The target is methylated-DNA--[protein]-cysteine S-methyltransferase.

Target sequence: MQSKSFYAKVYKIVSKIPKGKVATYQTIARLAGSPGAARAVGTAMKNNPDMKTIPCHRVVGSDGKMRGYSAGIGIITKIQMLKAEGVDIVGDRAQLQTSAWKT

Starting antibody Fv, with heavy (HC) and light (LC) chains each numbered sequentially: VH: EVQLVESGGGLVKPGGSLRLSCAASGFTFSKYVMHWVRQTPEKRLEWVATISESGSYKYFPDSVKGRFTISRDNAKNSLYLQMNSLRAEDTAVYYCARESVKILGGIALFLDVWGQGTTVTVSS VL: DIVMTQTPLSLSVTPGQPASISCKSSQRLLGYVFYAFLNWYLQKPGQSPQLLIYYVSIRASGVPDRFSGSGSGTDFTLKISRVEAEDVGVYYCMQLDQVPLTFGGGTKVEIK

Here is the predicted structure of the unmutated complex.
Amino acid sequence: MQSKSFYAKVYKIVSKIPKGKVATYQTIARLAGSPGAARAVGTAMKNNPDMKTIPCHRVVGSDGKMRGYSAGIGIITKIQMLKAEGVDIVGDRAQLQTSAWKT
Amino acid sequence: EVQLVESGGGLVKPGGSLRLSCAASGFTFSKYVMHWVRQTPEKRLEWVATISESGSYKYFPDSVKGRFTISRDNAKNSLYLQMNSLRAEDTAVYYCARESVKILGGIALFLDVWGQGTTVTVSS
Amino acid sequence: DIVMTQTPLSLSVTPGQPASISCKSSQRLLGYVFYAFLNWYLQKPGQSPQLLIYYVSIRASGVPDRFSGSGSGTDFTLKISRVEAEDVGVYYCMQLDQVPLTFGGGTKVEIK
């Protein structure tokens, strides 16, 4: 079980992902100081306390695939939100070459 | 001229199967998330299934999960509902519906086009 | 599951008079930003459902401005400022805030 300070770091980092960009679970885990904790980042996204200010829909798999979303029609809504924000989506995958958050 | 037309309803015994079809016209079918919604004899509306634009993601309520499957053929502008292990409580008018999305500072989701429905009766 | 409760179950309204329909959810509807994914439908006799209001308060194309929606959290309202004969039918609210997607039980509106 990850610490409260790890989850607080994850939420702060995710809140910085710009509109039109995505980050992978692995990238968030690394930036939060625990490079092996991608699964715990997924748990943090599932338990997001404030979807208005913490854009968990901008966190995707390393292959650009969606893993889950707790609002609306799940992954379908996540894809629709990313398209509306200008993320490049092809075949239900975010295109990391063009849409990955750098830094 | 946007139109959805359901077909394939009928009378079936409990435990039986039916396949419903929905023919789409007047819009680019492959760009839209599609739904099945049913209306019971008591006039309750119940969501039955959702399928993504590509067909890769599908969602169902627990009441039909494992018994119903949803599919689409984007080349034929067609949506399908395969219903297996039918029960009396599956008796309803089945509608296909198109989902639209608007960007209004956030995202708005709604079912804007519905077909006329096809009737499924499950009875001994 | 989010249960959507509509009241009243039916309304009988003199033409030209206002009508108000309540839709209450069993838990808060949060939506994407500020507004819930909460929609209103009208099913006229012998027809399939048709969209009236989406995103709590936005009228669908072609819907007269005598229809208005409002609400937040768990409490939502559809108002018809002056009921006309063409408004007869059953009104349903629907939430798309989370799966399973659920509808209210319906409110039948009649002219007396």
């Amino acid at each position: 079980m990850q610490s409260k300070s790890f989850y607080a770091k994850v939420y702060k980092i995710v809140s910085k992902i710009p509109k039109g960009k995505v980050a992978t679970y692995q990238t968030i885990a690394r930036l939060a100081g625990s490079p092996g904790a991608a699964r715990a980042v997924g748990t943090a996204m599932k338990n997001n306390p404030d979807m208005k200010t913490i854009p968990c829909h901008r966190v995707v798999g390393s292959d650009g695939k969606m893993r889950g979303y707790s609002a609306g029609i799940g992954i379908i809504t996540k894809i629709q939100m990313l398209k509306a924000e200008g993320v490049d989506i092809v075949g239900d995958r975010a295109q990391l070459q063009t849409s990955a958050w750098k830094t | 001229e946007v139109q959805l037309v359901e077909s394939g309803g009928g009378l079936v015994k409990p435990g039986g199967s039916l396949r419903l079809s929905c023919a789409a016209s007047g819009f680019t079918f492959s760009k839209y998330v599609m739904h099945w919604v049913r209306q019971t004899p008591e006039k309750r509306l119940e969501w039955v299934a959702t399928i993504s634009e590509s067909g890769s993601y599908k969602y169902f309520p627990d009441s039909v999960k494992g018994r119903f499957t949803i599919s689409r053929d984007n080349a034929k502008n067609s949506l399908y509902l395969q219903m297996n292990s039918l029960r009396a409580e599956d008796t309803a008018v089945y509608y296909c519906a198109r989902e639209s999305v608007k960007i209004l500072g956030g995202i708005a989701l709604f079912l804007d086009v519905w077909g006329q429905g096809t009737t499924v009766t499950v009875s001994s | 599951d989010i249960v959507m409760t509509q009241t009243p179950l039916s309304l009988s309204v003199t033409p030209g008079q206002p009508a108000s329909i309540s839709c209450k959810s069993s838990q808060r509807l949060l939506g994407y930003v500020f507004y819930a994914f909460l929609n209103w439908y009208l099913q006229k006799p012998g027809q399939s459902p048709q969209l009236l209001i989406y995103y709590v308060s936005i009228r669908a194309s072609g819907v007269p401005d005598r229809f208005s929606g409002s609400g937040s959290g768990t409490d939502f309202t559809l108002k018809i400022s002056r009921v006309e004969a063409e408004d007869v039918g059953v009104y349903y609210c629907m939430q798309l805030d989370q799966v399973p997607l659920t509808f209210g039980g319906g409110t039948k509106v009649e002219i007396k």

All structures and binding effects described here are computed, not measured.

## Design 1: LC L96E

LC Leu96, in CDR-L3, grazes target Gly72 and Ile73. With glutamate in its place, computed binding goes down, and the starting design remains the running best. The variant cannot be placed reliably on the target, but a plausible cost is burying a charge beside a nonpolar side chain.

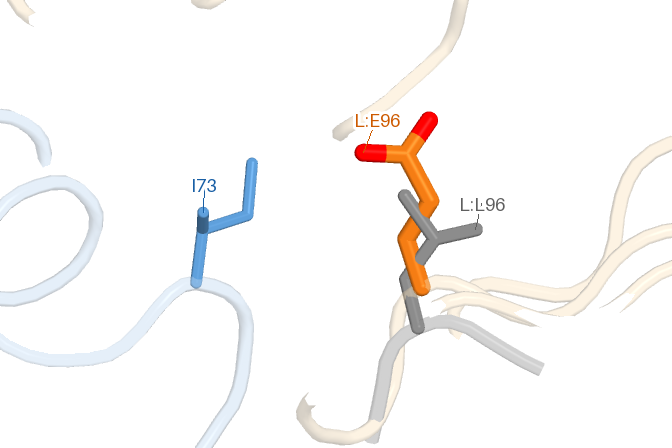
LC L96E beside target Ile73, with the old side chain gray, the new one orange and the target blue. The close-ups each come from a single predicted structure, whose polar contacts are dashed; the text counts only contacts that most of the models share.

## Design 2: HC V33L/Y59F

HC Val33 rests against target Ile76, while HC Tyr59 contacts target Ile73, Gly74 and Ile76 and hydrogen-bonds to the backbone of Ile75. The pair is predicted to be severely damaging and is dropped. No dependable model of the complex emerges. Phenylalanine lacks the hydroxyl for that bond and leucine may crowd target Ile76, so either mutation could be responsible.

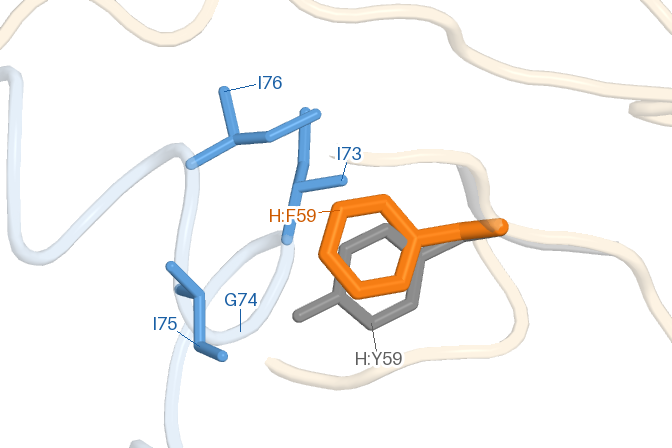
HC Y59F, overlaid on the earlier design's pose, with target Ile73, Gly74, Ile75 and Ile76.

## Design 3: HC I107F/L109F

In CDR-H3, HC Ile107 lies against target Met81, and HC Leu109 only just reaches target Thr77 and Gln80. Predicted binding is stronger with phenylalanine at both positions, and this becomes the running best.

HC Phe107 contacts target Met81 and Glu85, and HC Phe109 settles against target Thr77, Gln80 and Met81. The larger rings probably cover this helical surface more fully, though their separate contributions are unknown. Contacts shift elsewhere too, including the loss of hydrogen bonds from HC Ser56 to target Asp92 and from LC Tyr32 to target Glu85.

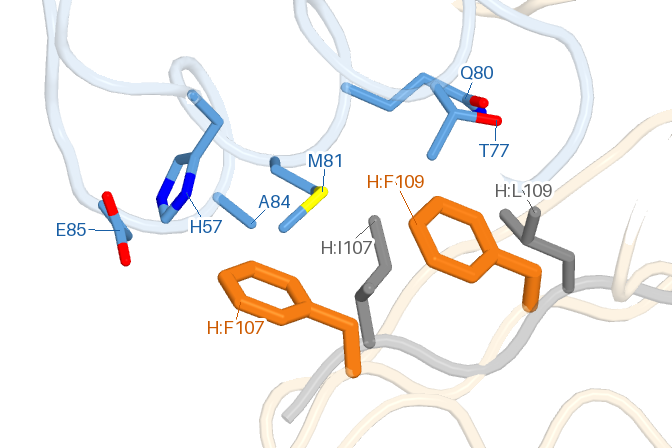
HC I107F/L109F with target His57, Thr77, Gln80, Met81, Ala84 and Glu85.

## Design 4: HC E53A/Y59N

HC Glu53 forms a salt bridge with target Lys83, close to the like charge of target Asp92. HC Tyr59 lies across target Ile73 and Ile76 and bonds to the Ile75 backbone. Computed binding goes down sharply, and neither mutation is kept. The bound arrangement is uncertain, but alanine cannot form the salt bridge, and asparagine probably lacks the reach and surface of tyrosine. Either loss may account for the result.

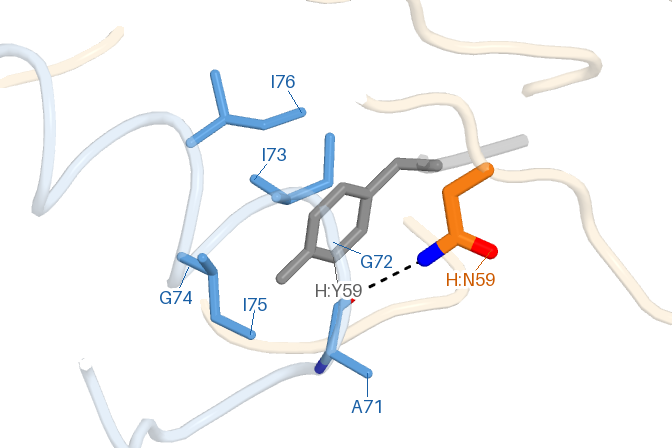
HC Y59N with the target segment from Ala71 to Ile76.

## Design 5: HC I51L

HC Ile51, in CDR-H2, makes only glancing contact with target Ile76. Exchanging it for leucine leaves predicted binding about the same, so the running best stands. Leucine is equally peripheral, which suggests that the target hardly senses the difference between these isomers.

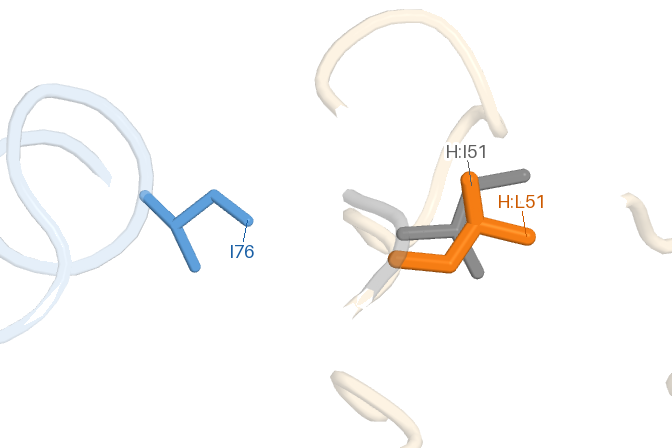
HC I51L near target Ile76.

## Design 6: HC E53D/LC F37W

HC Glu53 pairs with target Lys83, and LC Phe37, in CDR-L1, covers target Gly72. The two mutations together are expected to enhance affinity, and both enter the running best.

HC Asp53 keeps the salt bridge with less packing and is still near target Asp92, to which HC Ser56 regains its hydrogen bond as HC Ser52 loses one. LC Trp37 spans target Ala71, Gly72, Thr77 and Met81. An indole bridging loop and helix is an attractive explanation, but neither mutation is tested alone.

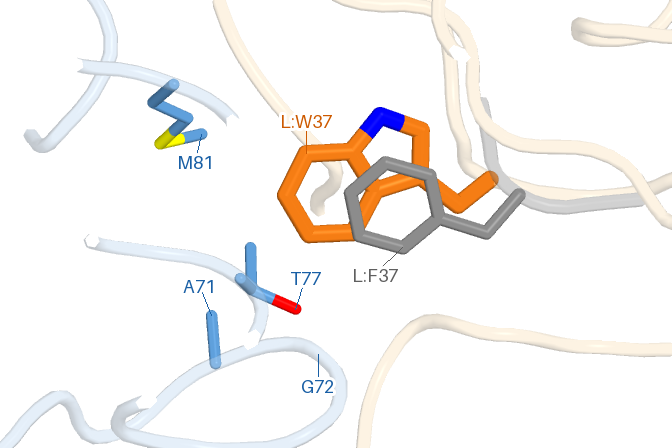
LC F37W with target Ala71, Gly72, Thr77 and Met81.

## Design 7: HC E99T/LC Y32N

HC Glu99 hydrogen-bonds to target Gln80, and LC Tyr32 now leans on target Met51. The pair is predicted to be tolerated, without a gain, and is not carried forward. Neither new residue holds a steady contact, while HC Asp53 picks up a hydrogen bond to target Gln80. The old contacts may be worth little, or the new bond may compensate.

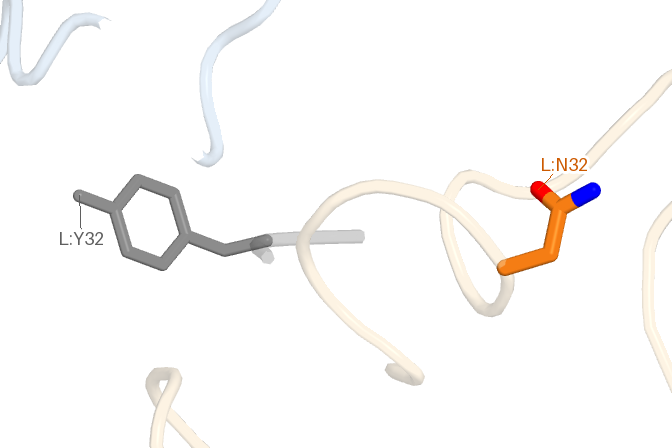
LC Y32N, with the earlier binder overlaid on the new pose and no target residue near enough to draw.

## Design 8: LC L101A

LC Leu101, in CDR-L3, packs against target Ile73. Shortening it to alanine is computed to be highly unfavorable, so leucine stays. Alanine makes no lasting contact with the target. Because this mutation stands alone, the position clearly matters to the prediction, probably by completing a hydrophobic enclosure around target Ile73.

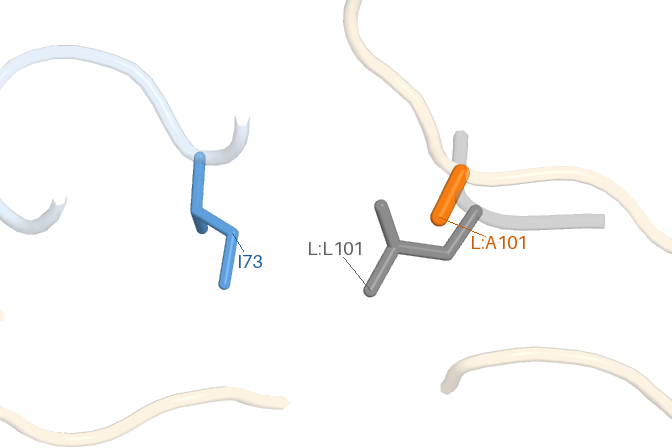
LC L101A beside target Ile73.

## Design 9: HC S52T/LC L96I

HC Ser52 sits against target Ile76, and LC Leu96 brushes target Gly72. Predicted binding is much weaker, and the running best is unchanged.

HC Thr52 still contacts target Ile76 and LC Ile96 remains marginal, but HC Ser54 and Ser56 both lose their hydrogen bonds to target Asp92. The added methyl group may displace the CDR-H2 loop, although a cost from β-branching at LC position 96 cannot be excluded.

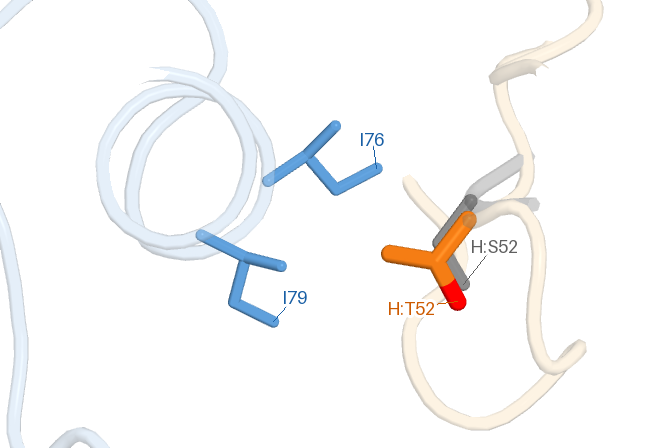
HC S52T with target Ile76 and Ile79.

## Design 10: LC D97P

LC Asp97 makes a backbone-to-backbone hydrogen bond with target Gly72. Proline here is expected to reduce affinity and is not retained. That bond disappears, as does the one between the backbones of LC Val99 and target Gly72, and HC Glu99 and Phe109 lose their interactions with target Gln80. Proline has no amide hydrogen and restricts the main chain, so it probably disrupts the alignment of CDR-L3 with the target loop.

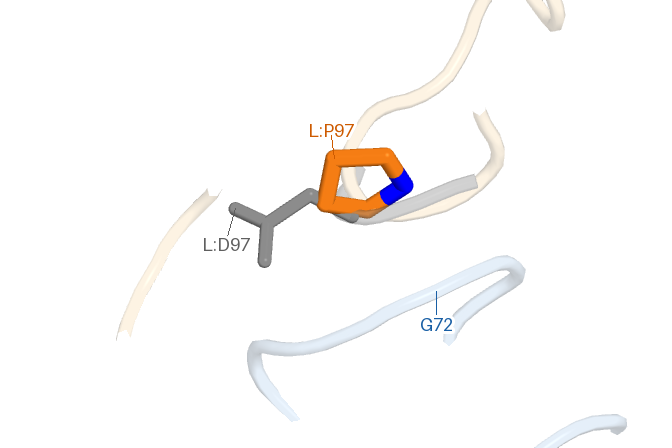
LC D97P beside target Gly72.

## Design 11: LC Y32E

LC Tyr32, which touches target Met51, is changed to glutamate. Computed binding holds roughly level, and tyrosine is kept. Glutamate finds no stable partner on the target. Together with Design 7, this suggests that the aromatic contact contributes little.

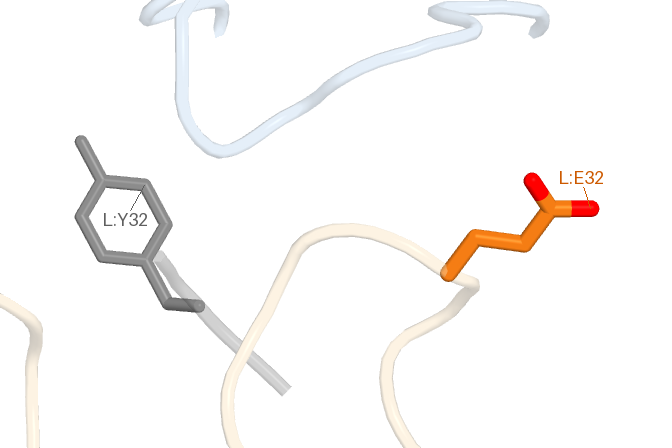
LC Y32E, with the earlier binder superposed on the new pose and no target residue within drawing range.

## Design 12: LC G31K

LC Gly31, in CDR-L1, has no persistent contact with the target. Lysine is predicted to be advantageous and joins the running best. It has no persistent contact either, so the contacts do not explain the gain. Altered loop flexibility or longer-range electrostatics are possibilities only.

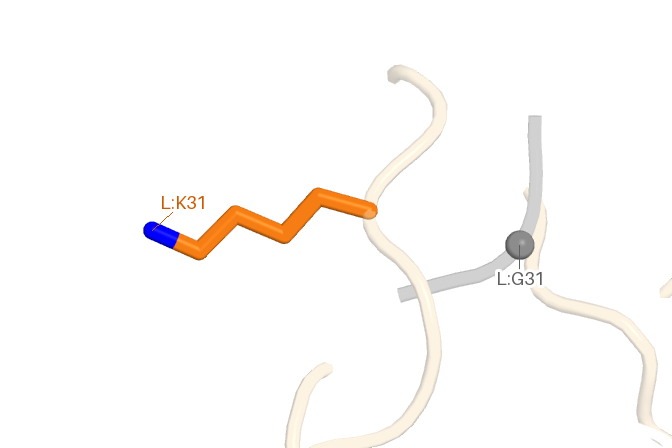
LC G31K, with the earlier binder laid over the new pose and no target residue close enough to show.

## Design 13: HC S56N/Y57I

HC Ser56 hydrogen-bonds to target Asp92, and HC Tyr57 spreads over target Ile75, Ile76, Ile79 and Asp92. Predicted binding changes little, and the pair is not adopted. HC Asn56 merely skims target Asp92, while HC Ile57 retains contact with target Ile76 and Asp92. A hydrophobic side chain against target Ile76 may be sufficient here, even without a ring.

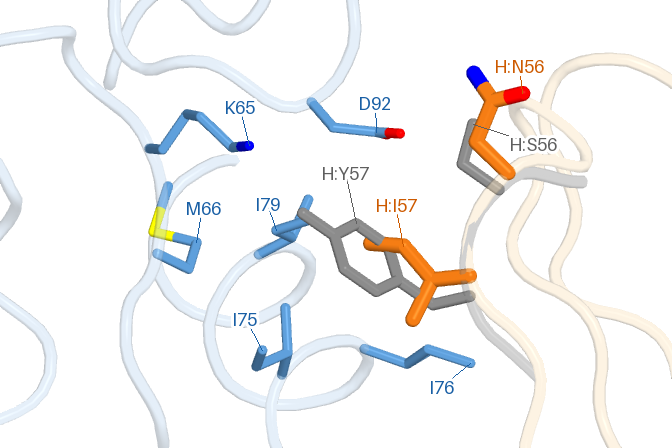
HC S56N/Y57I with target residues including Ile75, Ile76, Ile79 and Asp92.

## Design 14: HC Y57H/LC V99Y

HC Tyr57 covers target Ile75, Ile76, Ile79 and Asp92. LC Val99 contacts target Ile73 and shares a backbone hydrogen bond with target Gly72. This combination is computed to be strongly unfavorable and is set aside.

HC His57 keeps its contacts except for target Ile79, whereas LC Tyr99 loses both of valine's interactions and only grazes target Ile76. Tyrosine may be too bulky for the space beside target Ile73, but placing a more polar histidine on the isoleucine patch could also contribute.

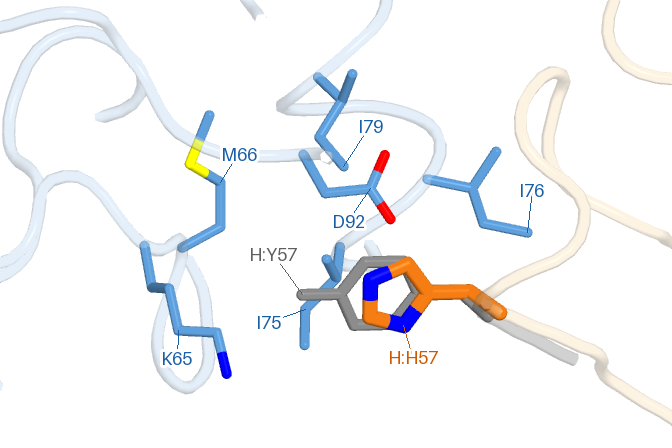
HC Y57H with target residues including Ile75, Ile76, Ile79 and Asp92.

## Design 15: HC S54R/I103V

HC Ser54 hydrogen-bonds to target Asp92, and HC Ile103 rests on target Ala84. Computed binding goes down, leaving the running best in place. Yet HC Arg54 forms a salt bridge with target Asp92 and contacts Gly91 beside it, and HC Val103 still reaches target Ala84. The contacts thus offer no clear explanation, though desolvating arginine or shrinking isoleucine may cost more than the ion pair returns.

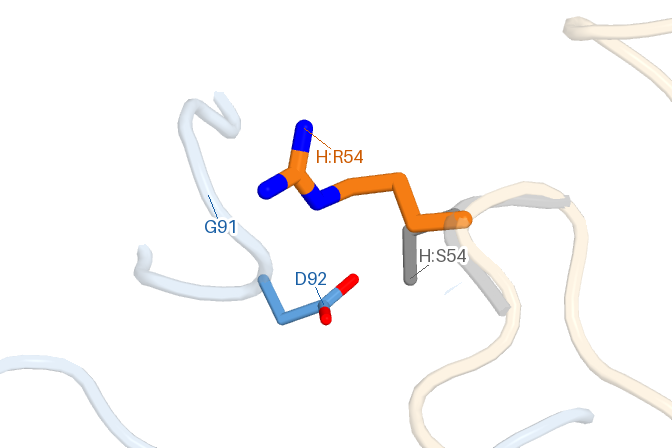
HC S54R with target Gly91 and Asp92.

## Design 16: LC D97Q

LC Asp97, bonded through its backbone to target Gly72, becomes glutamine. The mutation is predicted to be neutral, and aspartate stays. Glutamine preserves the hydrogen bond. The contrast with proline suggests that main-chain geometry matters more here than side-chain charge.

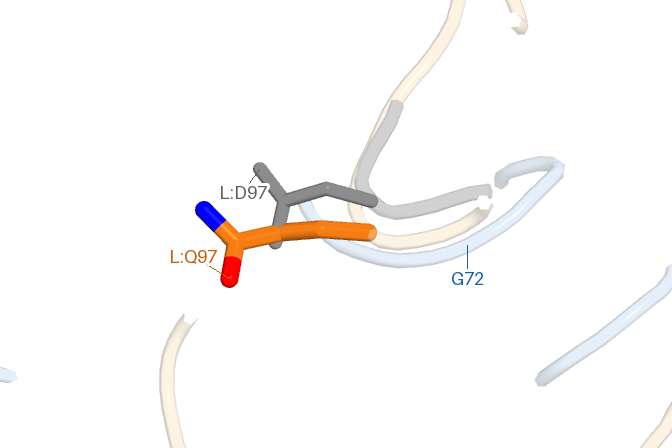
LC D97Q beside target Gly72.

## The resulting design and what the predictions favor

The overall best is Design 12, which carries HC E53D/I107F/L109F and LC G31K/F37W. Its predicted binding is much stronger than that of the starting design, and its interface is modelled with confidence.

Its sequence: VH: EVQLVESGGGLVKPGGSLRLSCAASGFTFSKYVMHWVRQTPEKRLEWVATISDSGSYKYFPDSVKGRFTISRDNAKNSLYLQMNSLRAEDTAVYYCARESVKILGGFAFFLDVWGQGTTVTVSS VL: DIVMTQTPLSLSVTPGQPASISCKSSQRLLKYVFYAWLNWYLQKPGQSPQLLIYYVSIRASGVPDRFSGSGSGTDFTLKISRVEAEDVGVYYCMQLDQVPLTFGGGTKVEIK

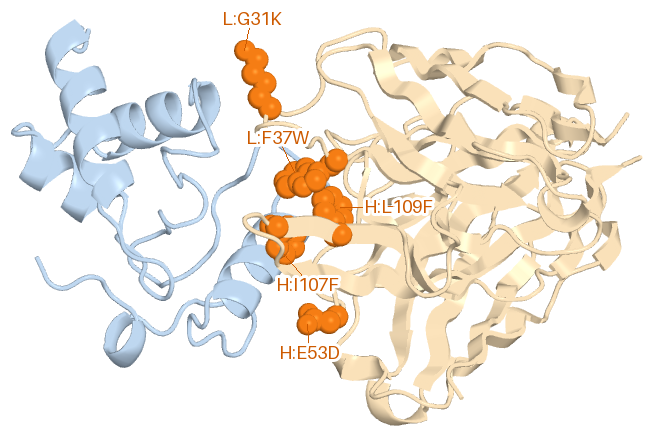
The whole complex, with the target pale blue, the binder pale orange and side chains that differ from the start as orange spheres.

At the target loop around Gly72 and Ile73, the predictions favor close nonpolar packing combined with backbone hydrogen bonds. This means leucine at LC 101, a compact residue such as valine at LC 99, and an LC 97 whose main chain can pair with the loop. Along the adjoining target helix they favor broad aromatic side chains: HC Phe107 and Phe109, introduced together, and LC Trp37, introduced with HC Asp53.

Around target Ile76, the favored arrangement keeps HC Val33, Ser52 and Tyr59, with tyrosine or isoleucine at HC 57. Nearby, an acid at HC 53 faces target Lys83, and HC Ser54 bonds to target Asp92. These preferences rest on paired mutations and are less certain individually. LC Lys31 is favored for reasons the contacts do not reveal, while HC 51, HC 56, HC 99 and LC 32 tolerate the replacements tried.

The predictions argue against shrinking LC Leu101, placing an acid at LC 96 or putting proline at LC 97. More tentatively, they disfavor extra bulk at the close contacts with target Ile73 and Ile76, and show that an added salt bridge need not improve a design.